# Mutating a minibinder against the Appr-1-p processing domain protein

The target is the Appr-1-p processing domain protein.

Target sequence: MEFDVIRGDIANRSADALVNAAGTSLRMGSGVAGALRRGAGEEINEEAMETGPVDLGEVAVTDAYDLDAEYVIHAAAMPHYGDGQATAESVRDATRNALEQADDLRCRSVVLPALGCGVAGFDLAEGAEIIGEEIREYEPNVLEDVRFIAYSDEEYDTVRAATDKAEQSETAEESESDR

Starting binder: MTRRERMAALEARMARTFAAFIERYFGRVDPAEVTFDEVFDAFLAAAGITVDSPEEDDDARYVFRTLMRRYRRVNKSGPFAAFYKRYFAERRAR

The predicted pose of the binder on its target:
């Protein structure tokens, strides 16, 4: 399916689901998880930890609390902090499983970050290429609006370049206006 | 009219009466005794909204879920909040 690359803080976005860049413990520490925790309030971290741990590449669902979303989908592309690194397979699985979970919950929109690219994580350009490929290969049921969010200008430029490369590796399609 | 435009118009139409409906309905009805379908059907009747196809029904249900979520973010206690908590738990379990 098609997707847009956007810039900003995921905690300020409105969608049916927001995807957290999680580790297998689901404890919400810093980065994307920290932003979501601050936007939702502390209860989200308590619920996430009660729901976890999950296997690498798997997802879990919590309430979004004060975020402008129905769900947070915690995608565990990273092993527990200090236990190794994300892999191409864990990033791919976490991305596919997050999209499938959003679709199963009958979400029409989802916003996701670069999964598995945090501290000691997968290279952002490489990870973004994998994520972009997985979204394009995904066959949706009700999901129709996927936005790949990057926080900083540099991250945005990297994600745009990496996902354009993935698009060129597949059948070329006309770019949709995001206006 | 595009689908996006139809959805925006439907949301605007439903939003006009949504909050008043929730306040009246849950002022009279026990939140433990009603389902999502019952509340949704009662809303459509109160708003004078008719759905003529499965697609229109699905769109109206989607808009209703969106309005409930947004109302709950501002209204965190009382009978609607109790109903919403149970509804969310049931929906997530599917």
């Amino acid at each position: 399916m098609e997707f847009d690359v956007i810039r900003g803080d995921i905690a300020n976005r409105s969608a049916d689901a927001l995807v957290n860049a999680a580790g297998t413990s689901l404890r919400m520490g810093s980065g994307v998880a920290g932003a979501l925790r601050r936007g939702a309030g502390e209860e989200i971290n308590e619920e996430a930890m009660e729901t976890g741990p999950v296997d690498l590449g798997e997802v879990a669902v919590t309430d979004a609390y004060d975020l402008d979303a129905e769900y947070v989908i915690h995608a565990a592309a990273m092993p527990h902090y200090g236990d190794g690194q994300a892999t191409a397979e864990s990033v791919r699985d976490a991305t596919r499983n997050a999209l499938e979970q959003a679709d199963d919950l009958r979400c029409r929109s989802v916003v996701l970050p670069a999964l598995g690219c945090g501290v000691a994580g997968f290279d952002l350009a490489e990870g973004a290429e994998i994520i972009g490929e997985e979204i394009r290969e995904y066959e949706p049921n009700v999901l129709e609006d996927v936005r790949f969010i990057a926080y900083s200008d540099e991250e945005y430029d990297t994600v745009r370049a990496a996902t354009d490369k993935a698009e060129q590796s597949e059948t070329a399609e006309e770019s949709e206006s995001d206006r | 009219m595009t689908r996006r435009e139809r959805m925006a118009a439907l949301e605007a139409r439903m939003a006009r009466t949504f909050a008043a409906f929730i306040e009246r309905y849950f002022g009279r009805v026990d939140p433990a005794e009603v389902t999502f379908d019952e509340v949704f059907d009662a809303f459509l009747a109160a708003a004078g909204i008719t759905v003529d196809s499965p697609e229109e029904d699905d769109d109206a249900r989607y808009v209703f879920r969106t309005l409930m979520r947004r109302y709950r973010r501002v209204n965190k206690s009382g009978p609607f909040a109790a109903f919403y908590k149970r509804y969310f738990a049931e929906r997530r379990a599917r």

All structures and effects here are computed, and none is measured in a lab.

## Asp58 to Asn

Changing binder Asp58 to Asn is predicted to be deleterious. The aspartate, on helix 3, forms salt bridges with target Arg106 and Arg108. Asparagine keeps the shape but drops the charge, which probably explains the loss, though this candidate has no reliable pose to inspect.

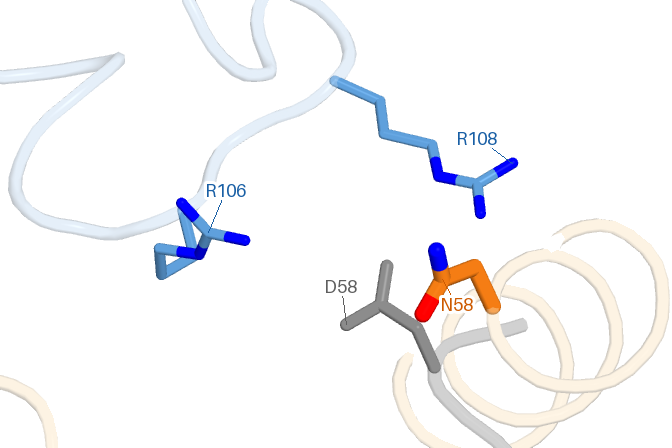
Binder Asp58 (old, gray) to Asn (new, orange), with target Arg106 and Arg108 in blue. The close-ups each come from a single predicted structure, whose polar contacts are dashed; the discussion ignores those that don't recur across predictions.

## Arg65 to Met

Arg65 to Met is predicted to be strongly deleterious. This helix 3 arginine only grazes target Arg106, and the mutant cannot be placed with confidence, so the contacts don't explain the drop.

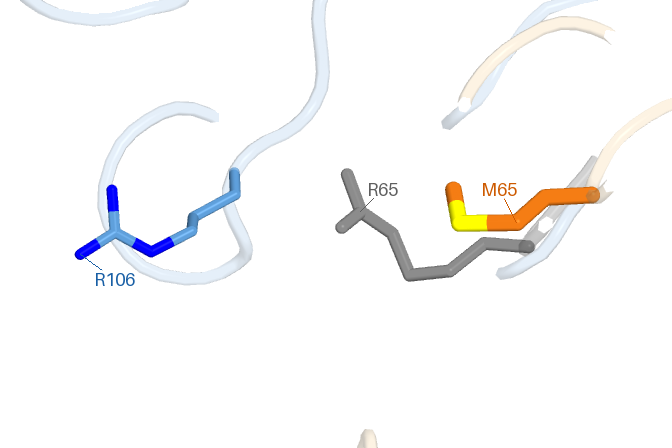
Arg65 to Met, with target Arg106.

## Arg65 to Tyr

With Arg65 to Tyr, the prediction is deleterious and the pose again uncertain. Neither a flexible hydrophobe nor an aromatic replaces arginine, suggesting that its charge or hydrogen bonding matters. The starting design remains the reference, the best design so far.

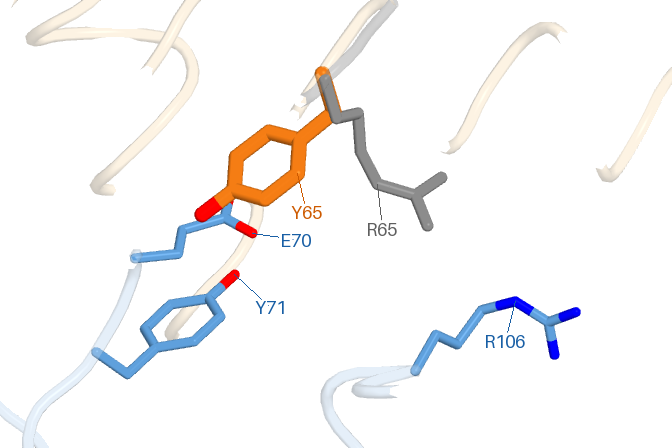
Arg65 to Tyr, laid onto the reference pose, with target Glu70, Tyr71 and Arg106.

## Phe64 to Leu and Arg70 to His

Together, Phe64 to Leu and Arg70 to His are predicted to be beneficial, and this candidate becomes the reference. Both lie on helix 3. Position 64 has no consistent target contact either way, while His70 trades a salt bridge to target Asp68 for a glancing touch. Binder Arg65 gains a hydrogen bond to the target's Leu105 backbone, which may help, but neither mutation can be credited alone.

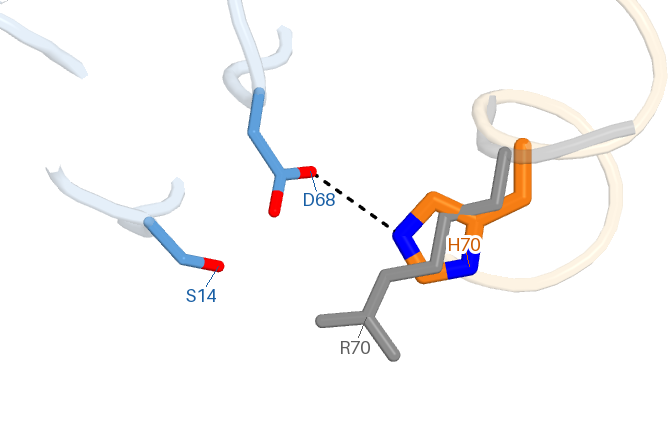
Arg70 to His, with target Ser14 and Asp68.

## Arg69 to Glu, Arg73 to Met and Arg92 to Lys

Combining Arg69 to Glu, Arg73 to Met and Arg92 to Lys is predicted to be strongly deleterious. In the reference, Arg69 and Arg73 on helix 3 pair with target Asp68, and Arg92 on helix 4 with target Glu47. The candidate has no dependable pose. Reversing one charge and removing another beside an acidic loop is a plausible cause, though the effects can't be separated.

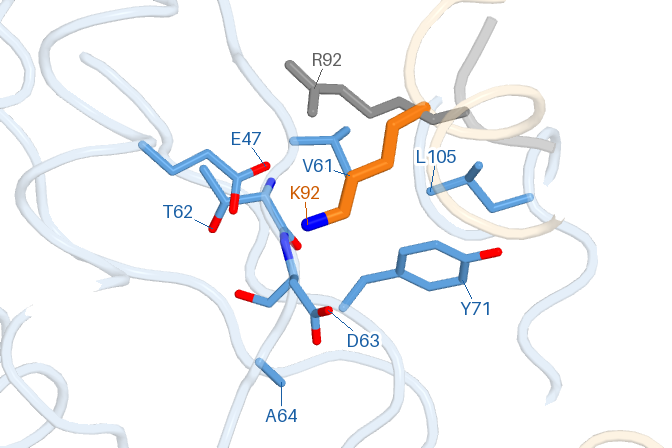
Arg92 to Lys, laid onto the reference pose, with target residues including Glu47, Val61 and Tyr71.

## Asp59 to Leu

The prediction for Asp59 to Leu is strongly deleterious. Leucine cannot make this helix 3 aspartate's salt bridge with target Arg108, and no trustworthy pose emerges. This basic patch seems to need acidic partners.

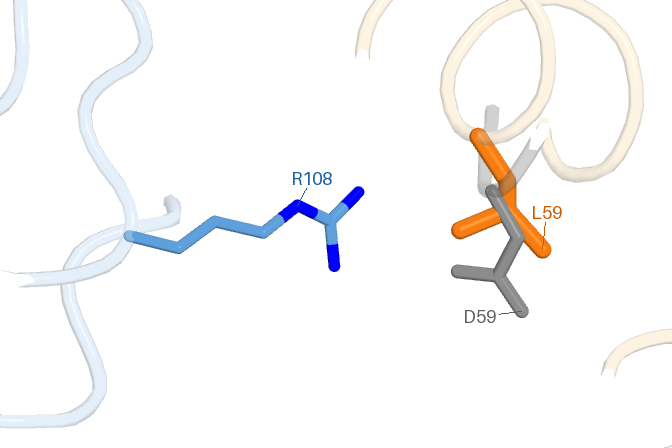
Asp59 to Leu, with target Arg108.

## Arg72 to Lys, Tyr87 to Trp and Phe88 to Asn

Arg72 to Lys, Tyr87 to Trp and Phe88 to Asn are jointly predicted to be beneficial, and all enter the reference. On helix 3, Lys72 keeps the salt bridge to target Asp63 and adds a hydrogen bond to the Tyr65 backbone. On helix 4, Trp87 merely brushes target Glu70, as the tyrosine does.

Phe88 rests against target Thr62, Asp63 and Tyr71. Asn88 keeps the Tyr71 contact and hydrogen-bonds to the Glu70 backbone. Binder Arg92 now lies against Thr62 and Asp63, perhaps using the freed space, and binder Arg69 bonds to the target's Ala15 backbone.

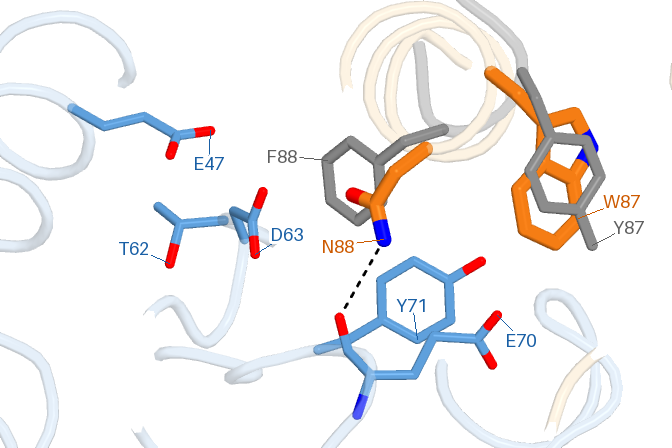
Phe88 to Asn and Tyr87 to Trp, with target Glu47, Thr62, Asp63, Glu70 and Tyr71.

## Asp58 to Gln

Asp58 to Gln is predicted to be deleterious. The salt bridges with target Arg106 and Arg108 fade to marginal contact. Both neutral amides lose here, which points to the negative charge as the useful feature.

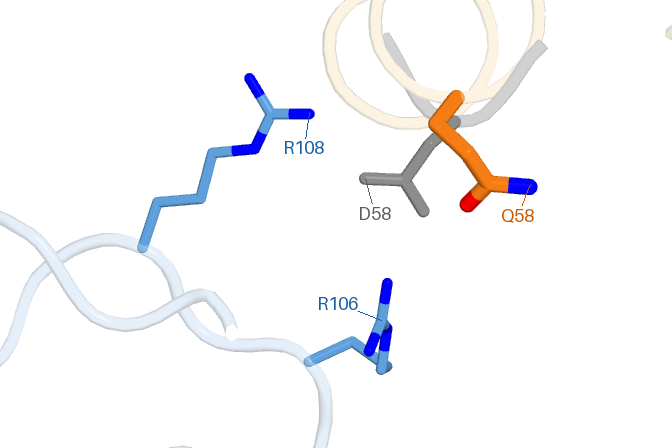
Asp58 to Gln, with target Arg106 and Arg108.

## Lys72 to Arg

Lys72 to Arg is predicted to be beneficial and is carried forward. The salt bridge with target Asp63 persists while the Tyr65 backbone bond disappears, so the contacts alone don't explain the gain. Arginine's broad guanidinium group may simply fit the carboxylate better.

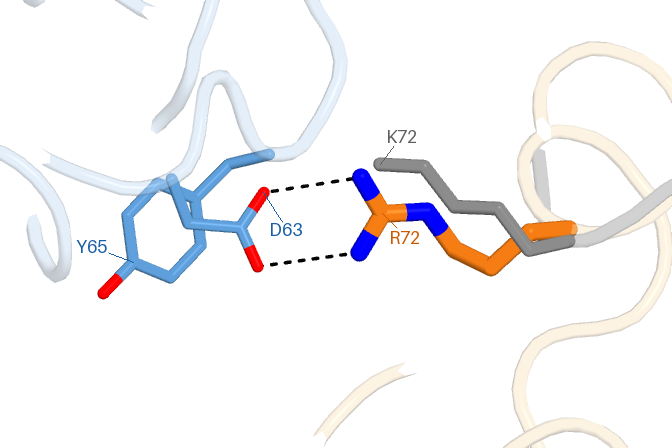
Lys72 to Arg, with target Asp63 and Tyr65.

## Arg3 to Asn and Arg73 to Asn

A strongly deleterious effect is predicted for Arg3 to Asn with Arg73 to Asn. On helix 1, position 3 loses its salt bridge to target Glu144, along with a potentially repulsive approach to Arg108. Arg73 bonds to the backbone of target Asp66 and Leu67, lies along Leu67 and Asp68, and pairs with Asp68's charge. The short Asn73 manages only a hydrogen bond to Asp68. Either mutation could contribute.

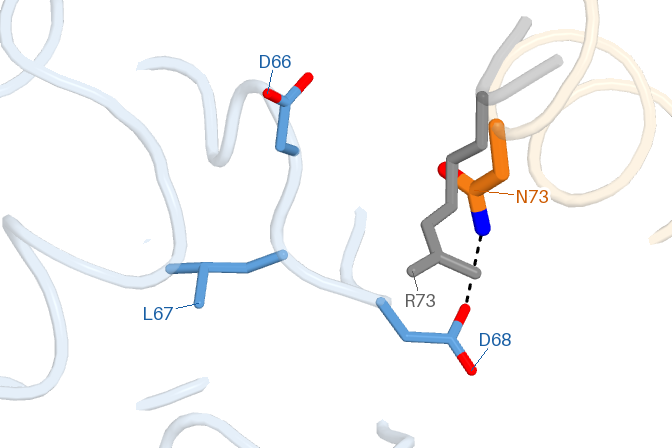
Arg73 to Asn, with target Asp66, Leu67 and Asp68.

## His70 to Arg, Arg73 to Lys and Asn88 to Arg

The set His70 to Arg, Arg73 to Lys and Asn88 to Arg is predicted to be strongly deleterious. Binder Arg70 finds no lasting partner, and Lys73 only leans on target Asp66, without arginine's backbone bonds or salt bridge.

Arg88 adds a salt bridge to target Glu70, and binder Arg92 one to Asp63, but binder Arg72 loses Asp63, and Arg65 and Arg69 lose backbone bonds. Extra positive charge apparently cannot make up for a disrupted helix 3 network.

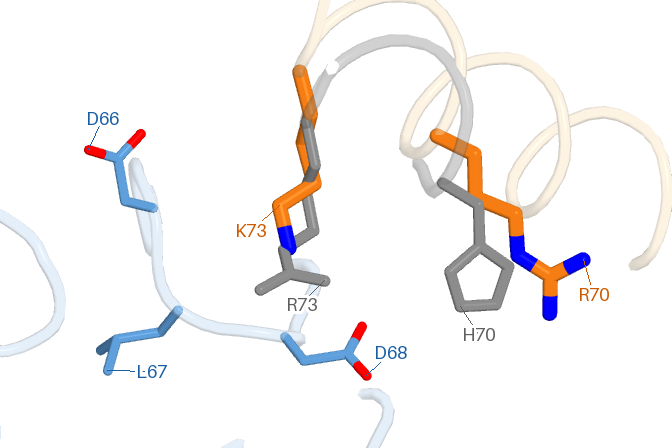
Arg73 to Lys and His70 to Arg, with target Asp66, Leu67 and Asp68.

## Arg72 to Tyr

Arg72 to Tyr is predicted to be strongly deleterious. The neutral ring gives up the salt bridge to target Asp63 and holds no stable contact. Binder Arg65 also loses target Leu105, and Arg73 slips off Leu67. New contacts from binder Asp58, His70 and Arg92, the last with Asp63 itself, do not compensate.

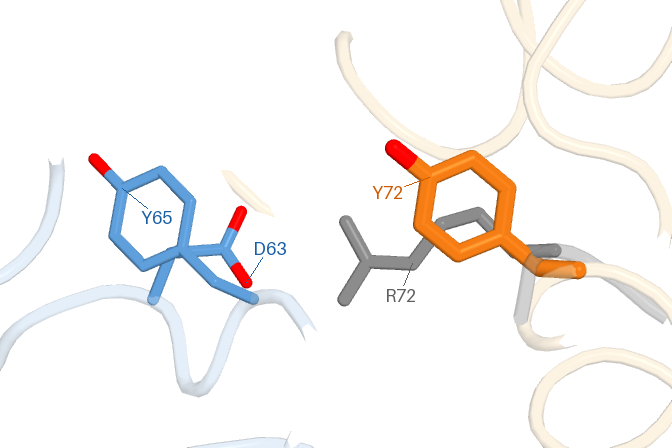
Arg72 to Tyr, with target Asp63 and Tyr65.

## Arg72 to Asn and Lys76 to Leu

Pairing Arg72 to Asn with Lys76 to Leu is predicted to be strongly deleterious. Position 72 lets go of target Asp63, and position 76, in a binder loop, of Asp66. Binder Arg73 loses its Asp68 salt bridge and Asn88 its backbone bond, although Arg91 gains packing against target Tyr71. Removing positive charge from this acidic stretch is the likely problem, but Lys76's share is unknown.

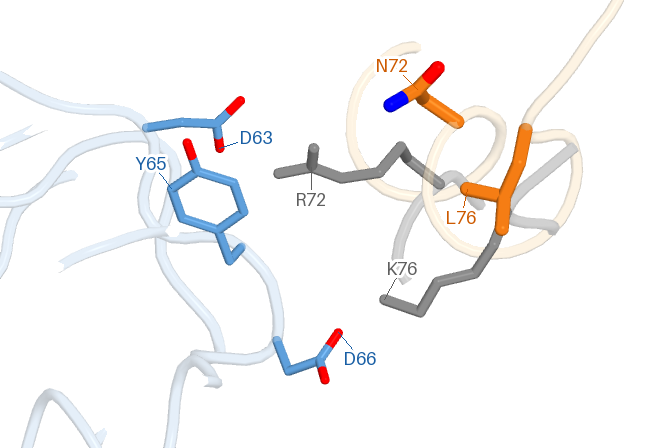
Arg72 to Asn and Lys76 to Leu, with target Asp63, Tyr65 and Asp66.

## Arg4 to Glu and Trp87 to Tyr

Arg4 to Glu with Trp87 to Tyr is predicted to be beneficial, giving a new reference. Position 4, on helix 1, makes no persistent target contact before or after. Tyr87 hydrogen-bonds to target Glu70, which tryptophan hardly reaches. That bond is the visible gain, though an indirect effect of Glu4 remains possible.

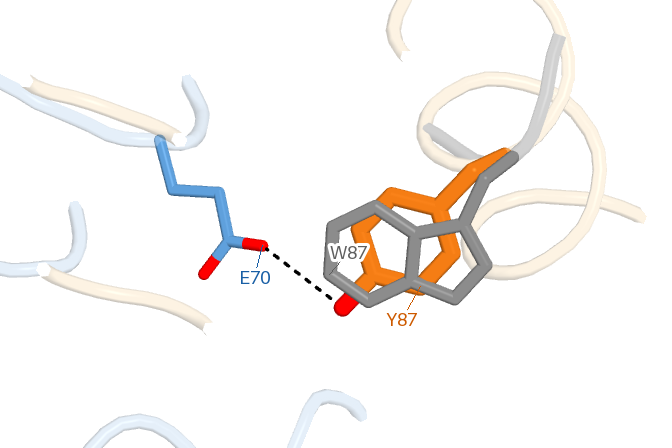
Trp87 to Tyr, with target Glu70.

## Tyr84 to Phe

Tyr84 to Phe is predicted to be strongly deleterious. Removing this helix 4 hydroxyl ends only a faint contact with target Glu70. Elsewhere, binder Arg73 comes off target Leu67, while Arg69 and Arg92 gain contacts with target Ala15 and Asp63. These shifts don't clearly account for so large a drop.

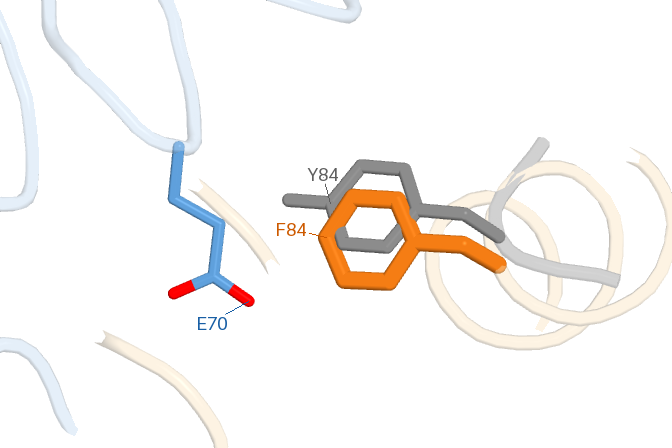
Tyr84 to Phe, with target Glu70.

## Asn88 to Gly

For Asn88 to Gly, the prediction is deleterious. Glycine loses both the bond to the target's Glu70 backbone and the packing against Tyr71, and may also loosen helix 4. Asparagine thus seems to do more than make room.

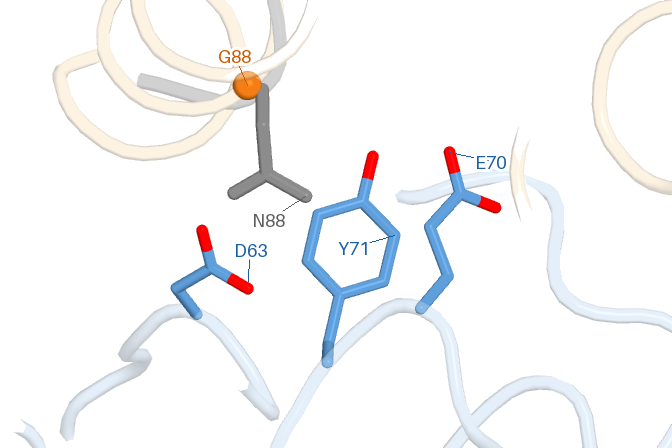
Asn88 to Gly, with target Asp63, Glu70 and Tyr71.

## The best design and what the target favors

The best design carries Arg4 to Glu, Phe64 to Leu, Arg70 to His and Phe88 to Asn, with Arg72 and Tyr87 restored. Its modelled interface is confident, and it is predicted to be a large improvement on the start.

Final binder: MTREERMAALEARMARTFAAFIERYFGRVDPAEVTFDEVFDAFLAAAGITVDSPEEDDDARYVLRTLMRHYRRVNKSGPFAAFYKRYNAERRAR

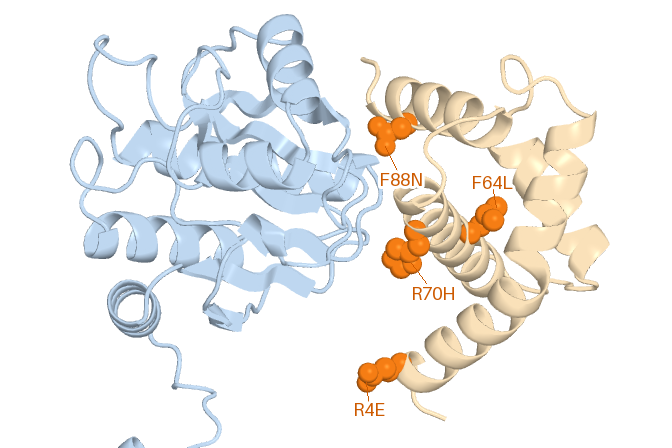
The final complex, target pale blue and binder pale orange, with side chains that differ from the start as orange spheres.

The predictions favor charges matched to each patch of the target. Binder Asp58 and Asp59 serve its basic Arg106 and Arg108. Its acidic Asp63, Asp66 and Asp68 take binder Arg72, Lys76, and the pair Arg69 and Arg73, respectively. Arginine beats lysine at 72, and appears suited to 73, though that position only changes alongside others. Binder Arg65 is also favored, and ends up pairing with target Glu70 and bonding to the Leu105 and Arg106 backbone.

On helix 4, the predictions favor a small polar Asn88 against target Glu70 and Tyr71, with tyrosines at 84 and 87. Binder Lys85 and Arg92 meet target Glu43 and Glu47, while Tyr62 and Arg91 hydrogen-bond to target Asp16 and Tyr71. Of these last four, only Arg92 is mutated, and never alone.

The predictions argue against neutralizing the helix 3 charges at 58, 59, 65 and 72, adding arginines indiscriminately, or assuming that a lightly contacting residue such as Tyr84 is free to change.